Fitting a helical minibinder to an AAA+ lid domain

A small nonpolar patch surrounded by charged side chains poses a chemical problem: a binder must cover the patch while accommodating polar groups that would otherwise be solvated by water. The target here, a eukaryotic AAA ATPase AAA+ lid domain-containing protein, presents such a surface to a minibinder of 71 residues.

Target sequence: MNSFSNLEIPLPNEQARLDILKIHAAPIAKRGDIDYEAIVKLSDGFNGADMRNVCTEAGMFAIRVERDYVQEDDFSKAVRKVAESKKLESKLDYKAQGNS

Starting binder sequence: DEEEFFDEVEEIMLKLLEPFLRLRRLAKKDPEAYEILRPIVKPFYEGYEKFVAIRREARRRRRLKKKKKKQ

Co-folded model of the target and the binder:
Amino acid sequence: MNSFSNLEIPLPNEQARLDILKIHAAPIAKRGDIDYEAIVKLSDGFNGADMRNVCTEAGMFAIRVERDYVQEDDFSKAVRKVAESKKLESKLDYKAQGNS
Amino acid sequence: DEEEFFDEVEEIMLKLLEPFLRLRRLAKKDPEAYEILRPIVKPFYEGYEKFVAIRREARRRRRLKKKKKKQ
């Protein structure tokens, strides 16, 4: 019953991820030009919640260093952090299947 | 649903970002205001870091539970 019976919402394509990123980033104070397309290229396999989390992580980088705006480097660090977390989880899933 | 709960908390944290950035902007105009606001802003980002750690641990426990079930 639980194998492939839980259909998941399809992952957003590159354009959808860009749209989602821009929507969540829109209300946040920003400085400088942010190349959202470059950020999206680092987000292969991200779902909508992951794209939202990129914005949250970027904002937290700015707050932690006492800035009152978010900049492109914050987004770059954020997307890499989220990607690394997802990559680690995927790697552990493969090891659990193969090494037992 | 634990993941839905985590998504809702994260969404709330995201909605709070701009208010806190705005508080920082106000504090830059007045050093005394900064001292008043610092105890308010610091717990926000520290709380976010704790939330991330809690979420990571919950996901780790679920992976371990799946591994035991497969054995």

All structures and binding outcomes described here are computational estimates, and none has been measured.

The binder starts with two helices against the target. Its Leu14, Leu17, Phe44, Tyr45 and Tyr48 cover the surface around target Thr56, Gly59, Met60 and Ile63, while charged residues pair with target Arg52, Arg64, Asp68 and Glu89. Each mutant is made from, and compared with, the best design so far, called the parent.

The edit E18Y is predicted to weaken binding greatly. Glu18, on the binder's first helix, hydrogen bonds to the backbone of target Ala29. Tyrosine bonds instead to the backbone of target His24 and lies against Pro27 and Ile28, while binder Leu17 loses contact with target Thr56 and Met60. The ring may gain its peripheral contacts at the expense of central packing.

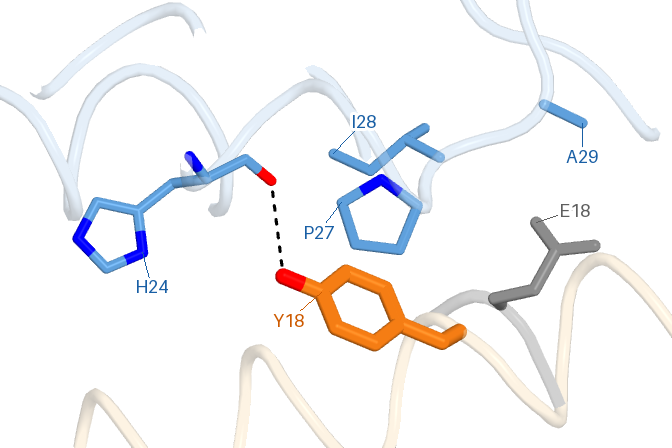
E18Y, with the old side chain in gray, the new one in orange, and target His24, Pro27, Ile28 and Ala29 in blue. The close-ups each come from a single predicted structure, whose polar contacts are dashed; the discussion ignores those that don't recur across predictions.

The E10W mutant is predicted to bind far worse. In the parent, first-helix Glu10 forms a salt bridge with target Arg52, touches Asn53 and hydrogen bonds to Thr56. The mutant cannot be placed reliably, perhaps because a bulky, uncharged indole suits this polar spot poorly.

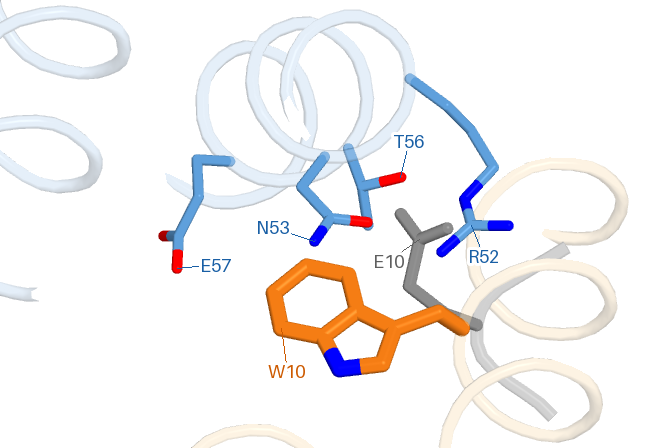
E10W beside target Arg52, Asn53, Thr56 and Glu57.

On the second helix, Y48S is far inferior by the score. Tyr48 rests on target Thr56, Glu57 and Met60 and hydrogen bonds to Asn53 and Glu57. Serine keeps a hydroxyl but probably lacks the reach for either role, and no dependable binding arrangement emerges.

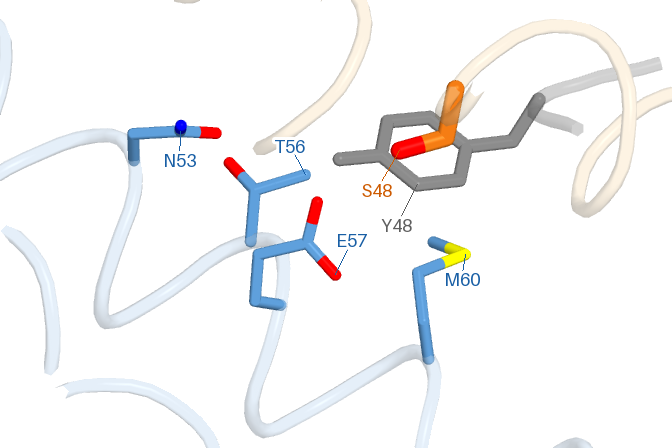
Y48S with target Asn53, Thr56, Glu57 and Met60.

The charge reversal E49K is predicted to be very harmful. Second-helix Glu49 pairs with target Arg64, so lysine would presumably turn attraction into repulsion. The mutant's position is too uncertain to assign new contacts.

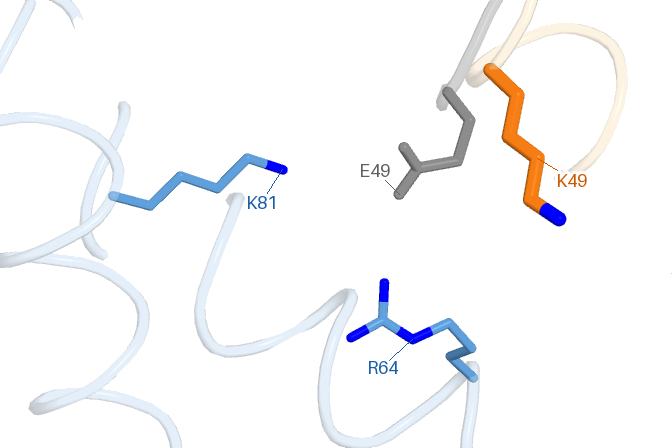
E49K laid onto the parent's pose, near target Arg64 and Lys81.

Together, D7A and L21D are predicted to weaken binding sharply. On the parent's first helix, Asp7 pairs with target Arg52 and Leu21 leans on target Asp68. The mutant has no well-defined pose. Removing a salt bridge and bringing like charges together are both plausible costs, but they cannot be separated here.

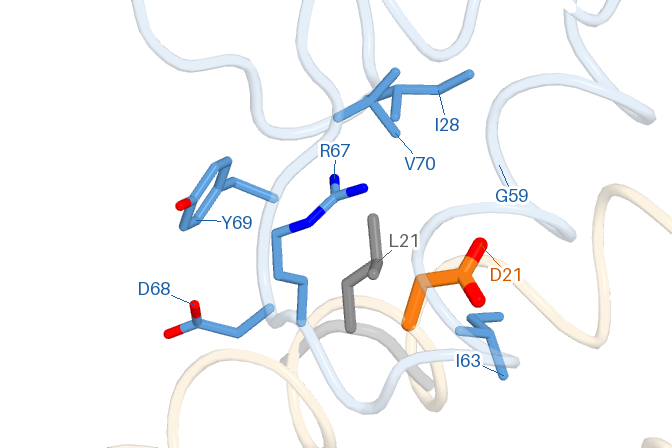
L21D laid onto the parent's pose, with target residues including Ile63, Asp68 and Tyr69.

The F44H mutant is much inferior by the score. Phe44, on the second helix, covers target Met60 and Ile63. A smaller, more polar imidazole is probably a poor partner for these hydrophobic side chains, though the model cannot settle where this mutant sits.

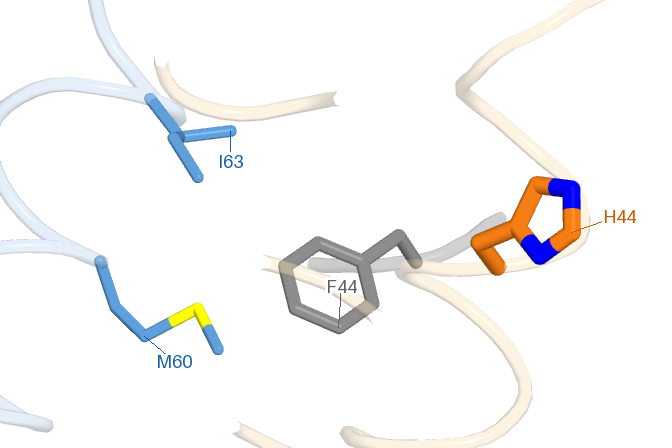
F44H superimposed on the parent's pose, beside target Met60 and Ile63.

The edit R24F is predicted to strengthen binding greatly. First-helix Arg24 hydrogen bonds to the backbone of target Ile63 and lies along the loop of Glu66, Arg67 and Asp68. Phenylalanine keeps the loop contacts and exchanges the hydrogen bond for packing against Ile63, which suggests that nonpolar coverage matters more here than positive charge. Elsewhere, binder Glu49 gains a salt bridge to target Lys81 while nearing the like-charged Glu57, and binder Tyr34 loses its hydrogen bond to target Glu66. This mutant replaces the starting design as the parent.

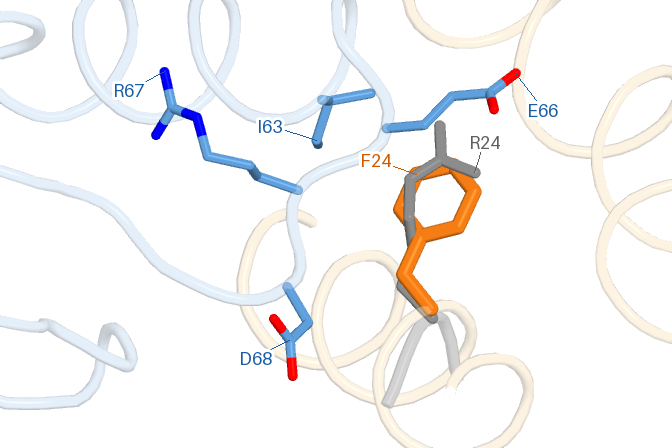
R24F with target Ile63, Glu66, Arg67 and Asp68.

The mutant carrying R38K and Y48M is predicted to bind much worse. The parent's Arg38, on the second helix, forms a salt bridge with target Glu66, which lysine only grazes. Met48 still touches target Met60 but gives up tyrosine's contacts with Asn53, Thr56 and Glu57. Binder Glu10 also leaves target Asn53 and Thr56 for Arg52. The result agrees with Y48S in suggesting a need for tyrosine, although either edit could be responsible.

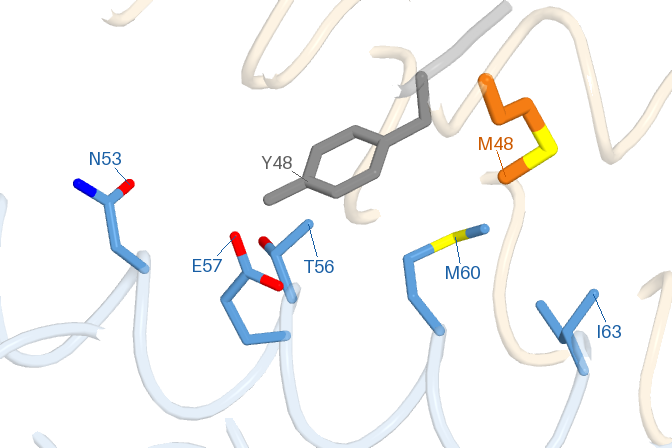
Y48M among target Asn53, Thr56, Glu57, Met60 and Ile63.

Combining R25K with R38F is predicted to be very harmful. First-helix Arg25 forms a salt bridge with target Asp68 and hydrogen bonds to its backbone, whereas lysine merely touches it. Phe38 likewise touches target Glu66 without pairing with its charge, and binder Tyr48 loses its hydrogen bond to target Asn53. Contact alone seems not to satisfy this acidic loop.

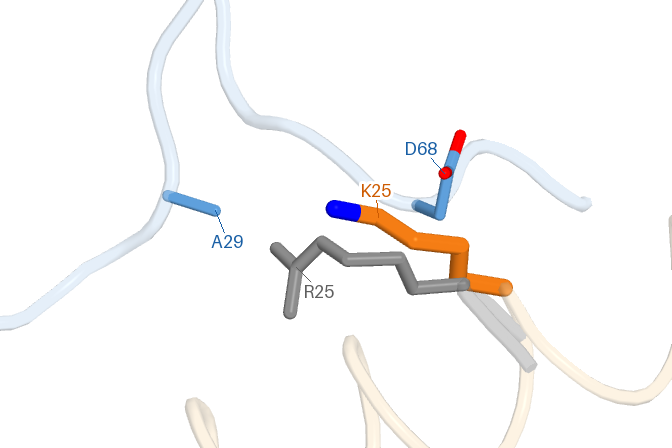
R25K near target Ala29 and Asp68.

The pair K28H and R38A is far inferior by the score. In the parent, first-helix Lys28 pairs with target Asp68, and binder Arg38 with target Glu66. Neither a mostly neutral histidine nor an alanine is likely to maintain those salt bridges, and the mutant yields no trustworthy complex.

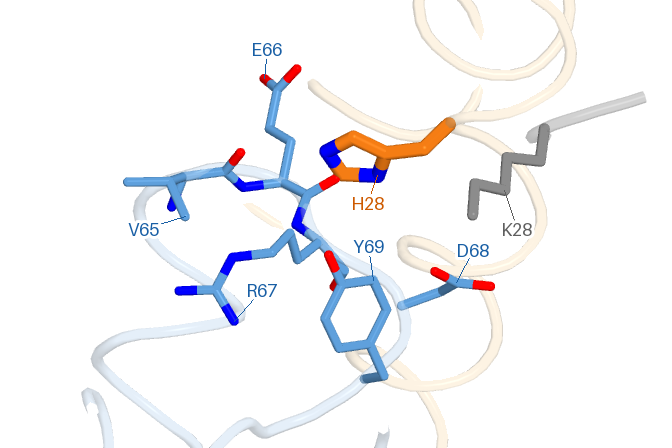
K28H laid onto the parent's pose, beside the target segment from Val65 to Tyr69.

The edits Y34R and K70N, both on the second helix, leave predicted binding about the same. Tyr34 rests against target Glu66, while arginine forms a salt bridge with it and bonds to its backbone. That gain may be offset as binder Glu10 and Tyr48 lose their hydrogen bonds to target Asn53. Binder position 70 makes no lasting contact in either form. The parent is retained.

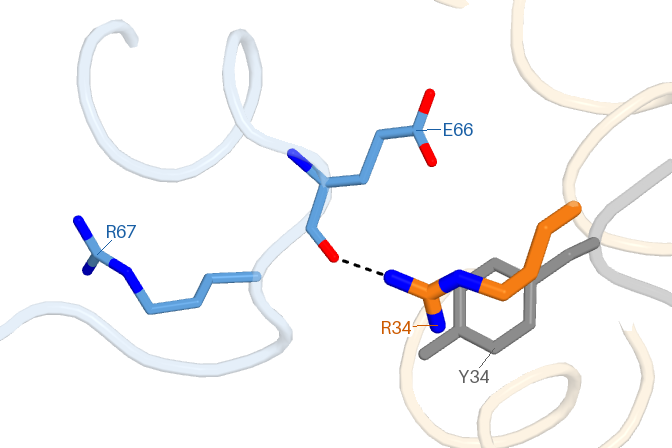
Y34R next to target Glu66 and Arg67.

With L17Y and K67H, the design is predicted to bind far worse. First-helix Leu17 covers target Thr56, Gly59 and Met60. Tyrosine leaves Met60, reaches Ile28 and bonds to the backbone of Cys55, while binder Glu10 and Glu18 lose hydrogen bonds to target Asn53 and Ala29, respectively. The large ring may be hard to accommodate. Near the end of the second helix, His67 loses lysine's faint contact with target Ala96.

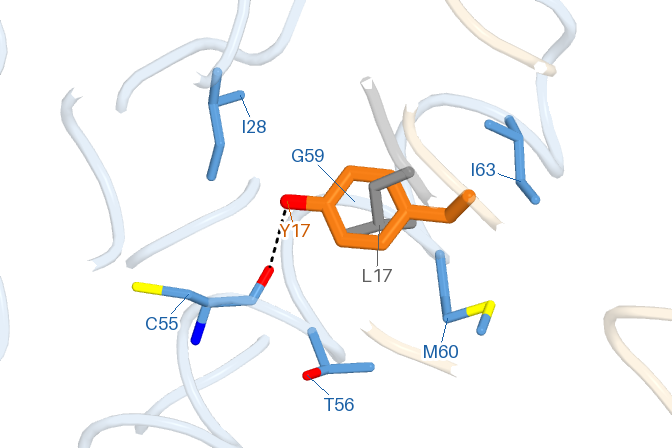
L17Y with target Ile28, Cys55, Thr56, Gly59, Met60 and Ile63.

The mutant with L17T and Y45I is superior by the score. Thr17 keeps leucine's contact with target Gly59 and trades Thr56 and Met60 for Ile63. On the second helix, Ile45 loses tyrosine's hydrogen bond to target Arg64 but keeps the packing on Met60 and Arg64 and adds Ile63, which binder Phe44 no longer touches. Compact, beta-branched side chains may fit well around target Ile63, though neither edit can be credited alone. Both are carried into the new parent.

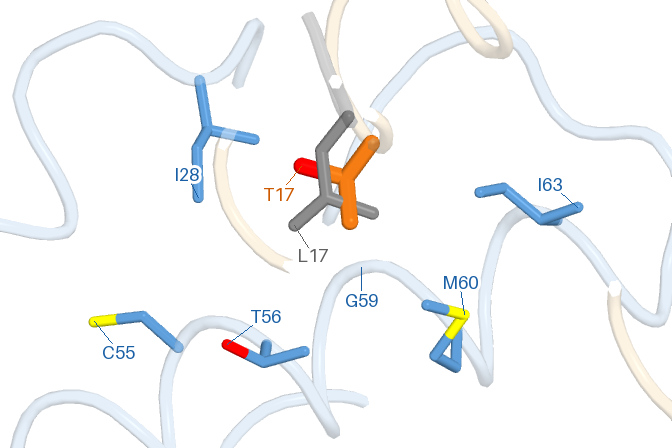
L17T with target Ile28, Cys55, Thr56, Gly59, Met60 and Ile63.

The edit L21I is predicted to weaken binding. Leu21 lies against target Asp68 and Tyr69, whereas isoleucine contacts Ile63 and Asp68. Binder Glu18 loses its bond to the backbone of target Ala29, and new contacts with target Arg52 and Asp93 apparently do not compensate. Moving the branch point may change how the first helix seats against the loops.

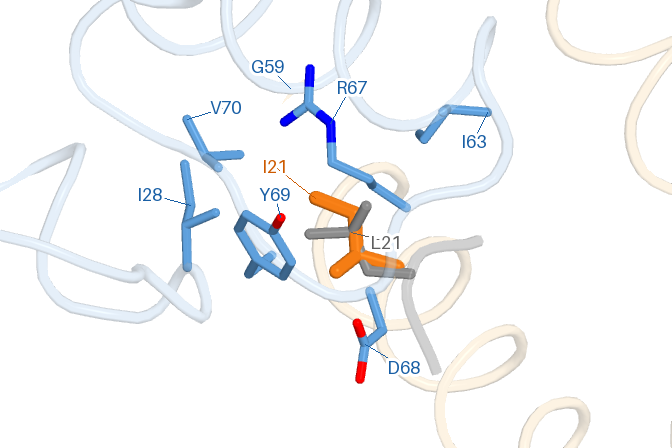
L21I among target residues including Ile63, Asp68 and Tyr69.

The combination of V52K and K67R is inferior by the score. Second-helix Val52 scarcely reaches target Glu57, but lysine forms a salt bridge with it, and binder position 67 moves from target Leu92 to Ala96. Binder Arg63 gains salt bridges to target Glu89 and Asp93, while binder Arg59 loses its bridge to Glu89 and Arg56 its packing there. New ion pairs thus come with losses, and the contacts do not clearly explain the net cost.

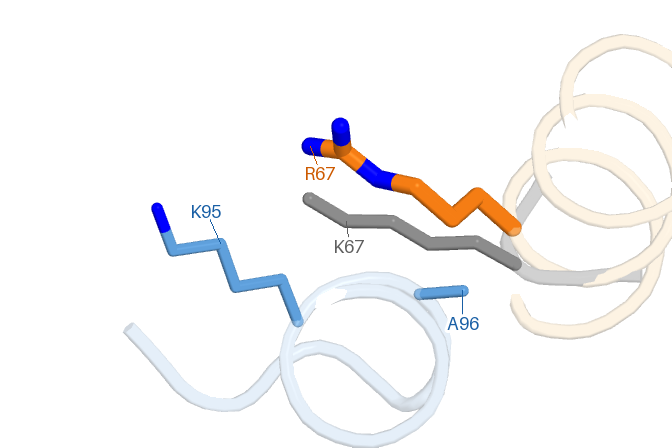
K67R near target Lys95 and Ala96, with the parent laid onto the mutant's pose.

Together, D7N and K65A are predicted to be harmless, with no gain to carry forward. Asn7 keeps aspartate's backbone hydrogen bond with target Arg52 but loses the salt bridge, and second-helix position 65 has no stable contact before or after. The charge at position 7 appears dispensable, which casts suspicion on L21D in the earlier pair, although D7A is not tested alone.

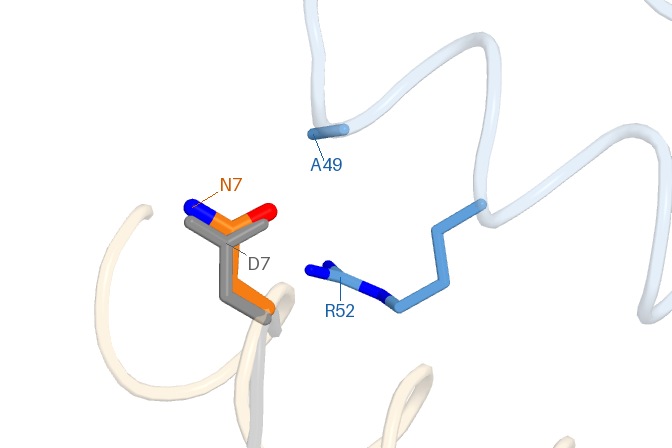
D7N beside target Ala49 and Arg52.

The R60V mutant is about level with the parent by the score and is not kept. Second-helix Arg60 touches target Leu88 and bonds to its backbone. Valine touches Leu92 instead, and binder Arg56 leaves target Glu89. These peripheral contacts seem exchangeable.

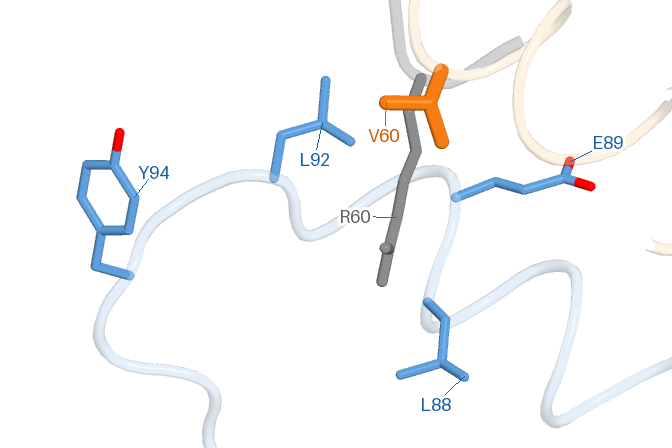
R60V with target Leu88, Glu89, Leu92 and Tyr94.

On its own, K67H is predicted to be harmless, and the parent stays. Histidine contacts target Gln97 in place of Leu92, and binder Leu64 meets target Ala96. This points to L17Y as the costly edit in the earlier pair, with the caution that the parent has since changed.

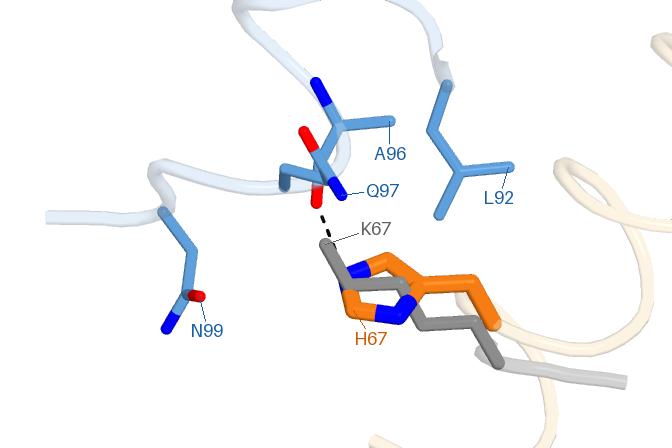
K67H near target Leu92, Ala96, Gln97 and Asn99.

The edit R60M leaves predicted binding essentially unchanged and is not adopted. Methionine gives up arginine's contacts with target Leu88 and rests on Glu89. As with valine, the backbone hydrogen bond appears unnecessary.

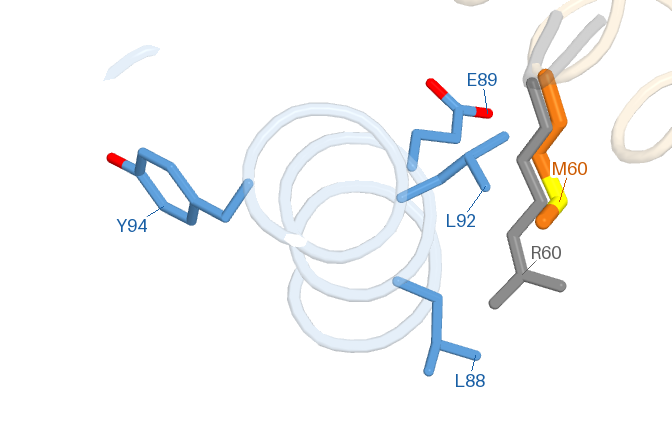
R60M with target Leu88, Glu89, Leu92 and Tyr94.

The best design overall carries L17T, R24F and Y45I. It has a confidently modelled interface and is predicted to bind far better than the starting binder.

Final binder sequence: DEEEFFDEVEEIMLKLTEPFLRLFRLAKKDPEAYEILRPIVKPFIEGYEKFVAIRREARRRRRLKKKKKKQ

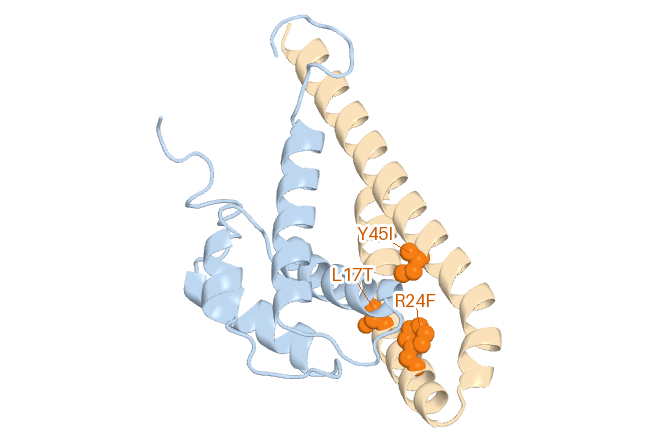
The final complex, with the target in pale blue, the binder in pale orange, and side chains that differ from the start as orange spheres.

The predictions favor a binder that fits closely around target Gly59, Met60 and Ile63. Phenylalanine suits binder position 24, the compact pair Thr17 and Ile45 suits the center, and Phe44 and Leu21 are best retained. Beside this patch, binder Tyr48 and Glu10 supply both packing and hydrogen bonds around target Asn53 and Thr56, while binder Glu18 holds the backbone of target Ala29. At the rim, the predictions favor an acid at position 49 facing target Arg64 and Lys81. They also favor keeping binder Arg25, Lys28 and Arg38 against target Glu66 and Asp68, though that evidence comes only from paired edits.

The changes to avoid in the binder are large aromatic rings at positions 10, 18 and probably 17, histidine at 44, a positive charge at 49, loss of tyrosine at 48, and isoleucine or probably aspartate at 21. Positions 7, 34, 60, 65, 67 and 70 each tolerate at least one substitution. Added salt bridges bring no predicted gain by themselves in these mutants, whereas both improved parents add packing against target Ile63.